Q: The target is the probable GTP-binding protein EngB from Archaeoglobus fulgidus: MKVKEVIFAGRSNVGKSTLFSALFKFEVRKGKKPGTTIRPNSFQVGSVIFTDLPGFGYVSGYSRNFSERVKDFVVEYIETNARRIVASVEVIDASSFLEIAERWEKRGYIPVEIEMFEFLNDVTPRVFLAANKMDKVDDITNLNKIAEMLGMQPPWEKWRHVIYPVCAKKGEVSALKRDLKQYLLSLNLRDAAKAFR

The starting nanobody, numbered sequentially, is: EVQLVESGGGLVQPGGSLTLSCAASGFIIFPSRRAWYRQAPGKKRELVAAINLFGSTDYMDSVKGRFTISRDNAKNSVYLQMNSLRAEDTAVYYCARIRSLTRKASSWGQGTLVTVSS

Here is the predicted structure of the unmutated complex.
Amino acid sequence: MKVKEVIFAGRSNVGKSTLFSALFKFEVRKGKKPGTTIRPNSFQVGSVIFTDLPGFGYVSGYSRNFSERVKDFVVEYIETNARRIVASVEVIDASSFLEIAERWEKRGYIPVEIEMFEFLNDVTPRVFLAANKMDKVDDITNLNKIAEMLGMQPPWEKWRHVIYPVCAKKGEVSALKRDLKQYLLSLNLRDAAKAFR
Amino acid sequence: EVQLVESGGGLVQPGGSLTLSCAASGFIIFPSRRAWYRQAPGKKRELVAAINLFGSTDYMDSVKGRFTISRDNAKNSVYLQMNSLRAEDTAVYYCARIRSLTRKASSWGQGTLVTVSS
């Protein structure tokens, strides 16, 4: 019986581990100290592995070389395991993404979240975007700008099959949980449904 | 499947102008980096111009000031305006997307020939 995989990717500090805990009955351990060993954290339910990949991007107190090594690991992991990856979940911090992206835009750079989203859409068959920390977003129409920066033409509502506004710390993840579970069921991966809270 | 189709090539005299177009189909989202490459007979394919999702551009030195890359995300299209054309601009021009995360061009068109000759 072939093993399938669902991966979670995102920048450090976007609430990816909190989202993982809000979606699933099982927890993954935090990764090891940065600068030592870079590895995914995962659990398996039935024929499905649920993988929390290391957070990429700049983290205060760590070198740029470390951040690049993490990014390289994540890309290589995804390419190596592409055959078994049936879904990817990218997590972004919706409360800070626009401000950070606009600073990088003025310098002519693309934030790694945008590059990762494009990569996941190219190499995995189904991408879910979790726009986390929505409790810190006063105006939901900010998702129009976020969608546009991720290469999706506004209005964001036409992308509800891709963009999932969530608040992981409050457990407000119901649309994402429902659609991810339904997707796995549509692939006849019924035992994996037991992973969900 | 992503398909890229270049058009607008042709024969033009030195000092002339052409506009190349690249239409894309099959993308669900707009690629973050689009590019034009060219390949002259007997030479390696070289990057001519690139544009990112925010409109930031980069050009090879020999075309800077003469060529302008632009994009229209609503039409899923990229353009190359070529002015003050020279004989050394003669090449087959290809549009591509670049995956910045892997630094690889990931999709290519079949190319459009530009000939600059008297």

A: All structures and binding changes here are computed predictions, not measurements.

Q: Assume L53I+T102W is introduced into the binder. Is binding predicted to drop?

A: Yes, sharply. Binder Leu53 originally rests against target Met149, and Thr102 against target Phe119. The variant has no reliable modelled placement, so contacts cannot show which replacement is responsible. The starting design remains the template, the best so far.

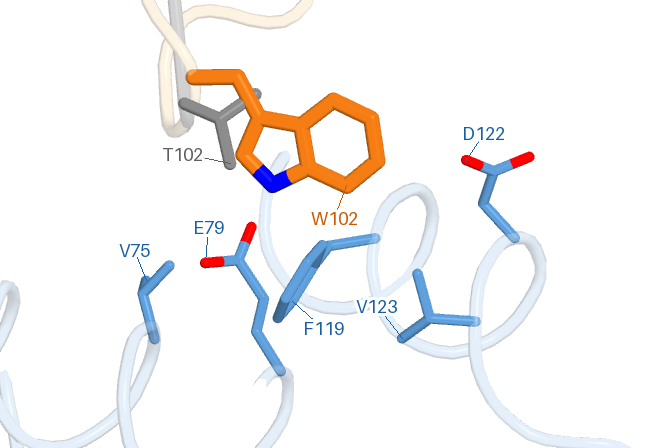
T102W near target Val75, Phe119 and Asp122, with the old side chain gray, the new one orange and target residues blue. Dashes in these pictures mark polar contacts in a single prediction; only those that persist from model to model count as bonds in the text.

Q: Can I order N52K+S56F without worrying about losing binding?

A: No, predicted binding falls steeply. In the template, Asn52 hydrogen-bonds to the backbone of target Gly108 and touches Ile110, while binder Ser56 grazes Gly108. Larger side chains may not fit there, but no dependable pose emerges to confirm that.

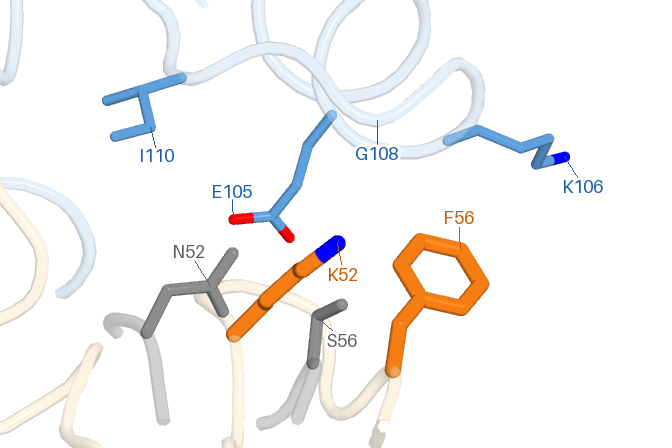
N52K+S56F near target Glu105, Gly108 and Ile110.

Q: Is I29F+L53M predicted to make this a weaker binder?

A: Not weaker, just about equivalent in the prediction, so the template stays. Binder Met53 reaches target Ile110 and Ile114 as well as Met149. However, binder position 29 trades its packing around target Phe117 and Met152 for a backbone hydrogen bond with Gly151, and binder Asn52 loses its hydrogen bond. Gains and losses may cancel.

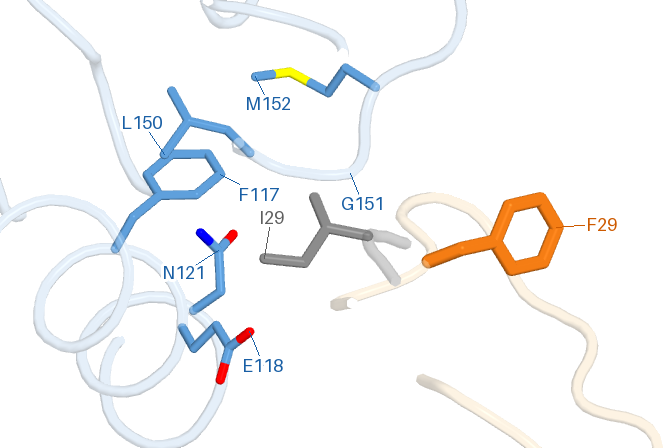
I29F near target Phe117, Gly151 and Met152.

Q: Would one expect F30G+L101M to bind less well than the template?

A: Yes, weaker binding is predicted. Binder Met101 meets the same target residues as leucine. Binder Gly30 loses the packing on target Gly151 and moves its backbone hydrogen bond to Leu150, while binder Ile28 leaves target Trp159. Glycine may loosen the CDR1 loop.

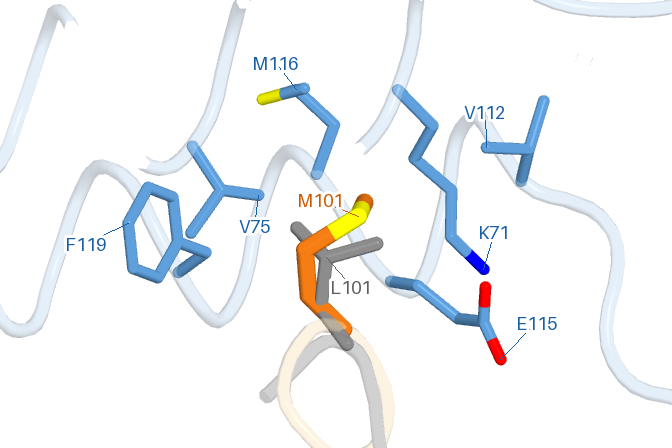
L101M near target Lys71, Val75, Met116 and Phe119.

Q: Suppose the next step introduces I29N+F54V. Is binding predicted to drop?

A: Yes, it is predicted to drop. Binder Phe54 lies against target Glu105, Ile110, Pro111 and Met149, whereas valine reaches only Gly108. Binder Asn29 has a backbone hydrogen bond to target Gly151 in place of isoleucine's packing, and the pose shifts. Losing hydrophobic contact in both loops is a plausible cause.

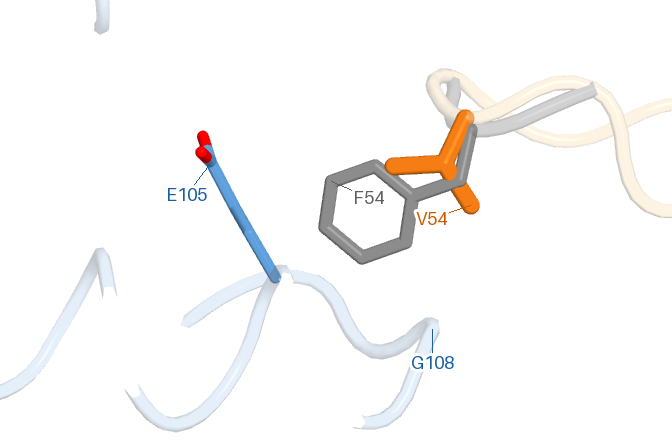
F54V near target Glu105 and Gly108, with the old binder laid onto the new pose.

Q: Can I order L53M+L101M without risking binding?

A: Yes, binding is predicted to improve, and this becomes the template. Binder Met53 again adds target Ile110 and Ile114, suggesting that a long, flexible side chain suits this hydrophobic patch. Binder Met101 keeps target Lys71, Val75, Glu115, Met116 and Phe119. CDR1 contacts also rearrange, with binder Phe27 reaching target Trp159, so neither replacement earns sole credit.

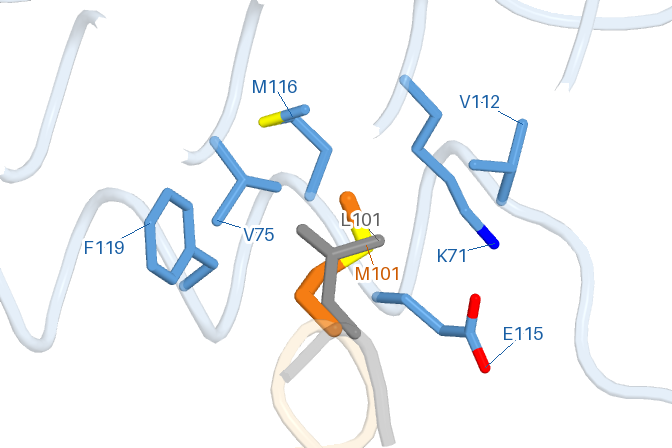
L101M beside target Val75, Glu115, Met116 and Phe119.

Q: I wonder whether I28L+I29V weakens the binder.

A: Yes, it is modelled as weaker. Binder Leu28 loses target Gly151, and binder Val29 only brushes that residue where there was a backbone hydrogen bond. Binder Asn52 also loses its contacts. Side-chain shape seems to matter even when hydrophobicity is preserved.

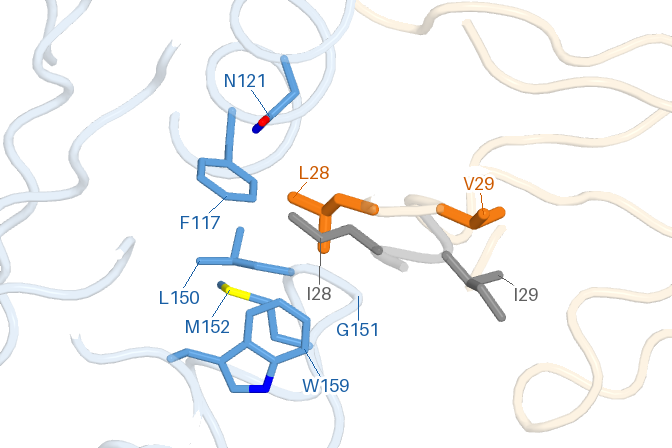
I28L+I29V near target Phe117, Gly151, Met152 and Trp159.

Q: Would one expect F54K+S100N to bind less well than the template?

A: Yes, far weaker binding is expected. Binder Lys54 hydrogen-bonds to the backbone of target Glu105 but gives up the ring's packing, including Pro111 and Met149. Binder Asn100 gains target Ile110 and a hydrogen bond to Glu118, apparently too little to compensate.

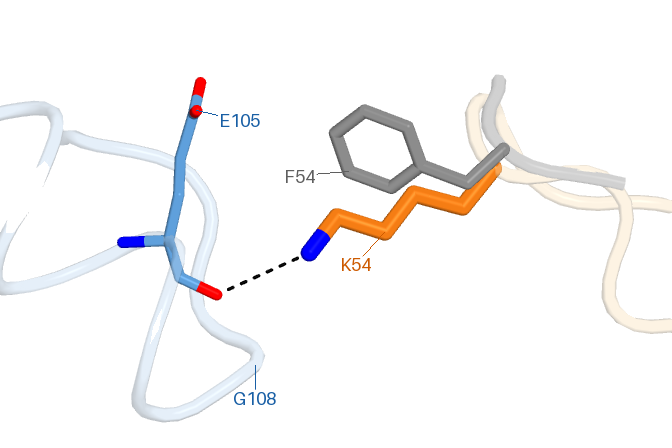
F54K near target Glu105 and Gly108, with the old binder laid onto the new pose.

Q: Assume P31I+S100L is made. Is binding predicted to fall?

A: No, it is predicted to rise, and both replacements join the template. Binder Ile31 keeps proline's contact with target Leu150 and adds Ile114 and Glu118. Binder Leu100 extends from target Glu115 to Ile110, Ile114 and Glu118, with its backbone hydrogen-bonding to Glu118. Together they probably bury more of the surface around target Ile114.

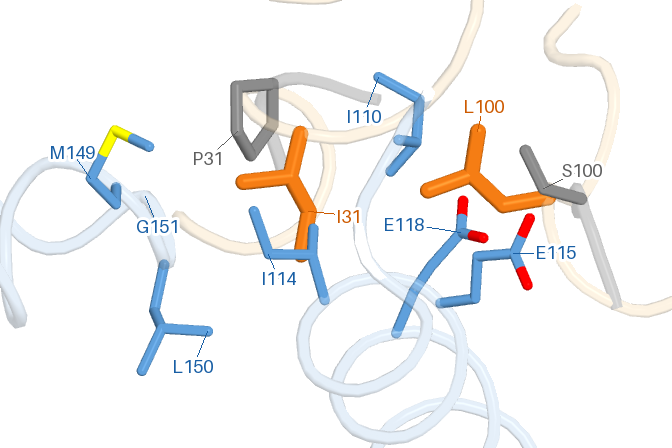
P31I+S100L near target Ile110, Ile114, Glu118 and Leu150.

Q: Could I order F27Y+I28V and count on keeping the binding?

A: No, predicted binding drops. Binder Tyr27 keeps target Phe117, Gly151, Met152 and Trp159 and adds a hydrogen bond to Asn121, but the shorter binder Val28 loses target Glu118. That loss, or the cost of burying a hydroxyl, may outweigh the new bond.

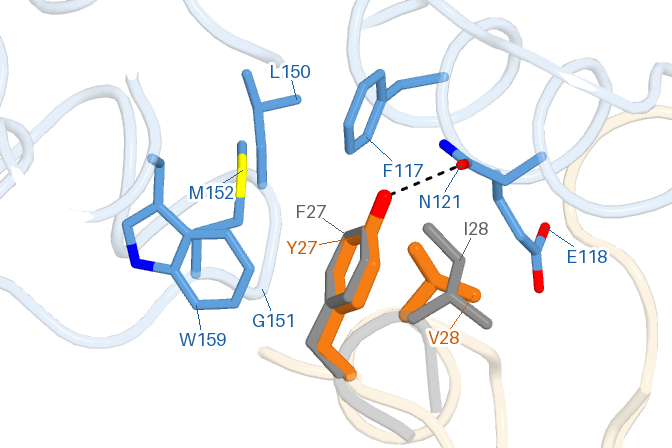
F27Y+I28V near target Phe117, Glu118, Asn121 and Trp159.

Q: Is F27Y+L100K predicted to make for a weaker binder?

A: Yes, a much weaker one by prediction. The pose shifts, binder Tyr27 has no lasting contact, and binder Lys100 merely skims target Glu115, losing leucine's packing and backbone hydrogen bond. Despite the nearby target glutamates, this position seems to prefer nonpolar bulk to positive charge.

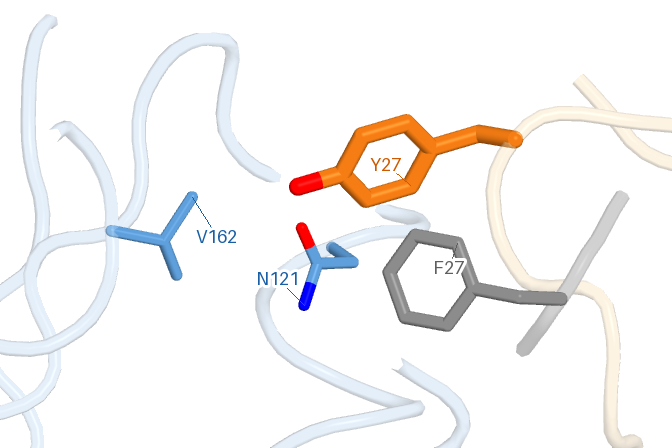
F27Y near target Asn121 and Val162, with the old binder laid onto the new pose.

Q: Would one expect L100E+M101L to bind less well than the template?

A: Yes, a loss is predicted. Binder Leu101 retains methionine's partners. Binder Glu100 loses leucine's contacts with target Glu118 and puts a negative charge beside Glu115, so repulsion is a likely contributor.

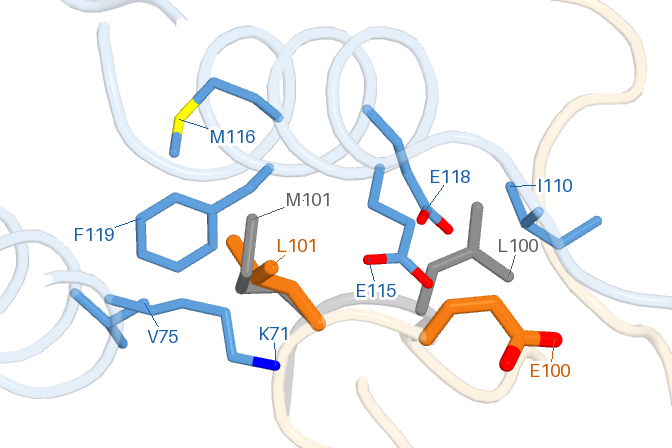
L100E+M101L near target Ile110, Glu115, Glu118 and Phe119.

Q: Suppose this step brings in F30H+S56R. Is binding predicted to drop?

A: No, it is predicted to rise, giving a new template. Binder Arg56 reaches target Gly108, where serine had no stable contact. Binder His30 only grazes target Gly151 and Gln153, whereas phenylalanine sat against Gly151. Arginine's reach may help, but binder Arg103 also approaches the like-charged target Lys71, and the contacts do not clearly explain the gain.

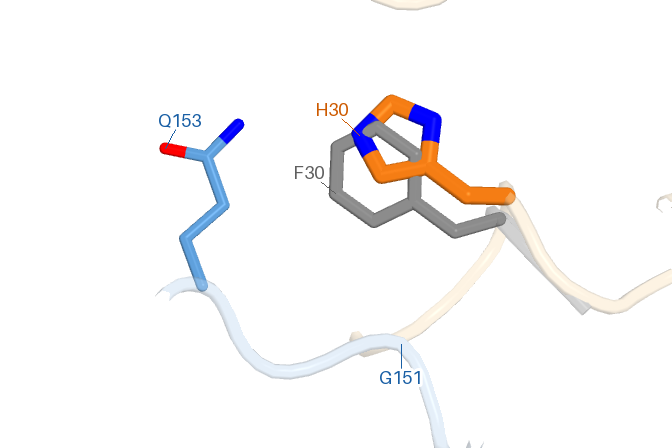
F30H near target Gly151 and Gln153.

Q: Can I order F54L+M101F without worrying about binding?

A: No, a large loss is predicted. Binder Leu54 keeps target Ile110 and picks up Gly108, but loses Glu105, Pro111 and Met149. Binder Phe101 has the same neighbours as methionine. The missing ring at 54 is a likely cause, though crowding at 101 is also possible.

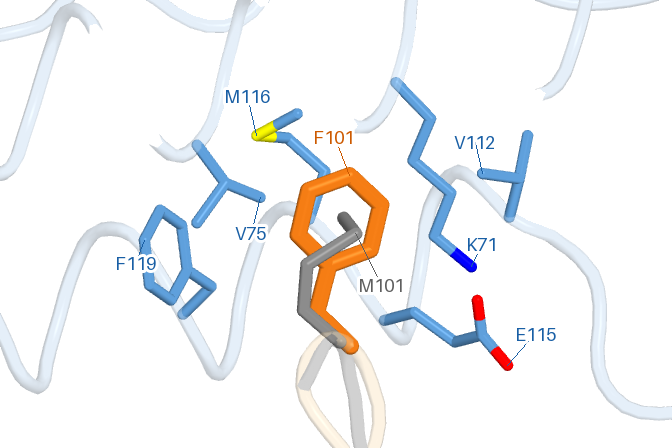
M101F near target Lys71, Val75, Met116 and Phe119.

Q: I wonder whether I28Y+I31V makes the binder weaker.

A: Yes, it is computed to be far weaker. Binder Tyr28 loses target Gly151, while binder Val31 keeps all of isoleucine's partners. These modest contact changes do not explain so large a drop.

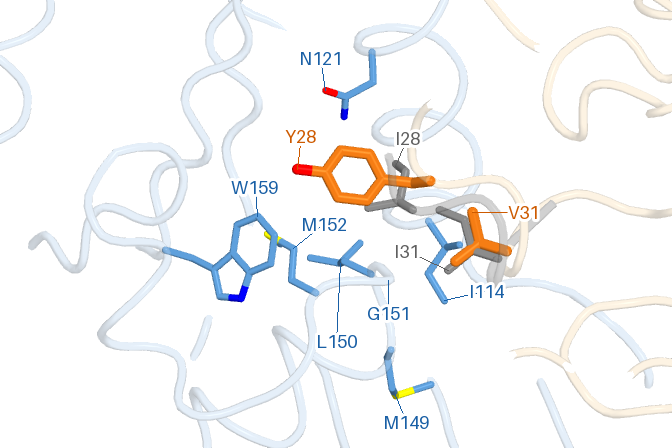
I28Y+I31V near target Ile114, Asn121, Leu150 and Gly151.

Q: Would one expect R34M+F54W to bind less well than the template?

A: Yes, much weaker binding is expected. Binder Trp54 gains a hydrogen bond to the backbone of target Tyr109 but loses Pro111, and binder Phe27 and Ile28 shed contacts. Tryptophan may be too large. Binder position 34 has no persistent target contact either way, though replacing it could disturb the loops indirectly.

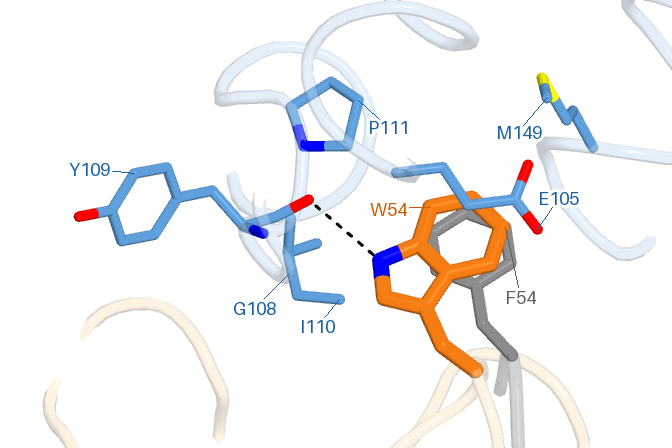
F54W near target Glu105, Tyr109, Pro111 and Met149.

Q: Which design comes out best overall?

A: The one carrying F30H+P31I+L53M+S56R+S100L+L101M, which is predicted to bind far better than the start and has a confidently modelled interface: EVQLVESGGGLVQPGGSLTLSCAASGFIIHISRRAWYRQAPGKKRELVAAINMFGRTDYMDSVKGRFTISRDNAKNSVYLQMNSLRAEDTAVYYCARIRLMTRKASSWGQGTLVTVSS

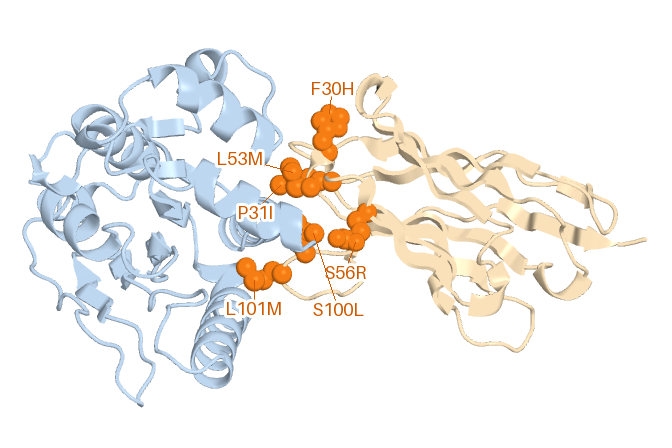
The whole final complex, with the target pale blue, the binder pale orange and side chains that differ from the start as orange spheres.

Q: What does this target want from a binder?

A: The predictions favor hydrophobic coverage by all three loops. Binder Ile31, Met53 and Leu100 together cover target Ile110, Ile114, Met149 and Leu150, while binder Phe54 lays its ring against target Pro111 and its neighbours. Binder Met101 supplies a flexible nonpolar chain by target Val75, Met116 and Phe119. The binder's aromatic Phe27 and branched Ile28 cover the target's Phe117, Met152 and Trp159.

Polar contacts complete the modelled site. Binder Ser32 hydrogen-bonds to target Glu118, binder Arg97 forms salt bridges with target Glu118 and Asp122, and binder Arg99 also pairs with Asp122. Binder His30 and Arg56 are favored as a pair.

On the binder, the predictions argue against replacing Phe54 or Ile28, putting either charge at 100, or trading packing for an extra hydrogen bond. Because the replacements come in pairs, each single-position preference remains an inference.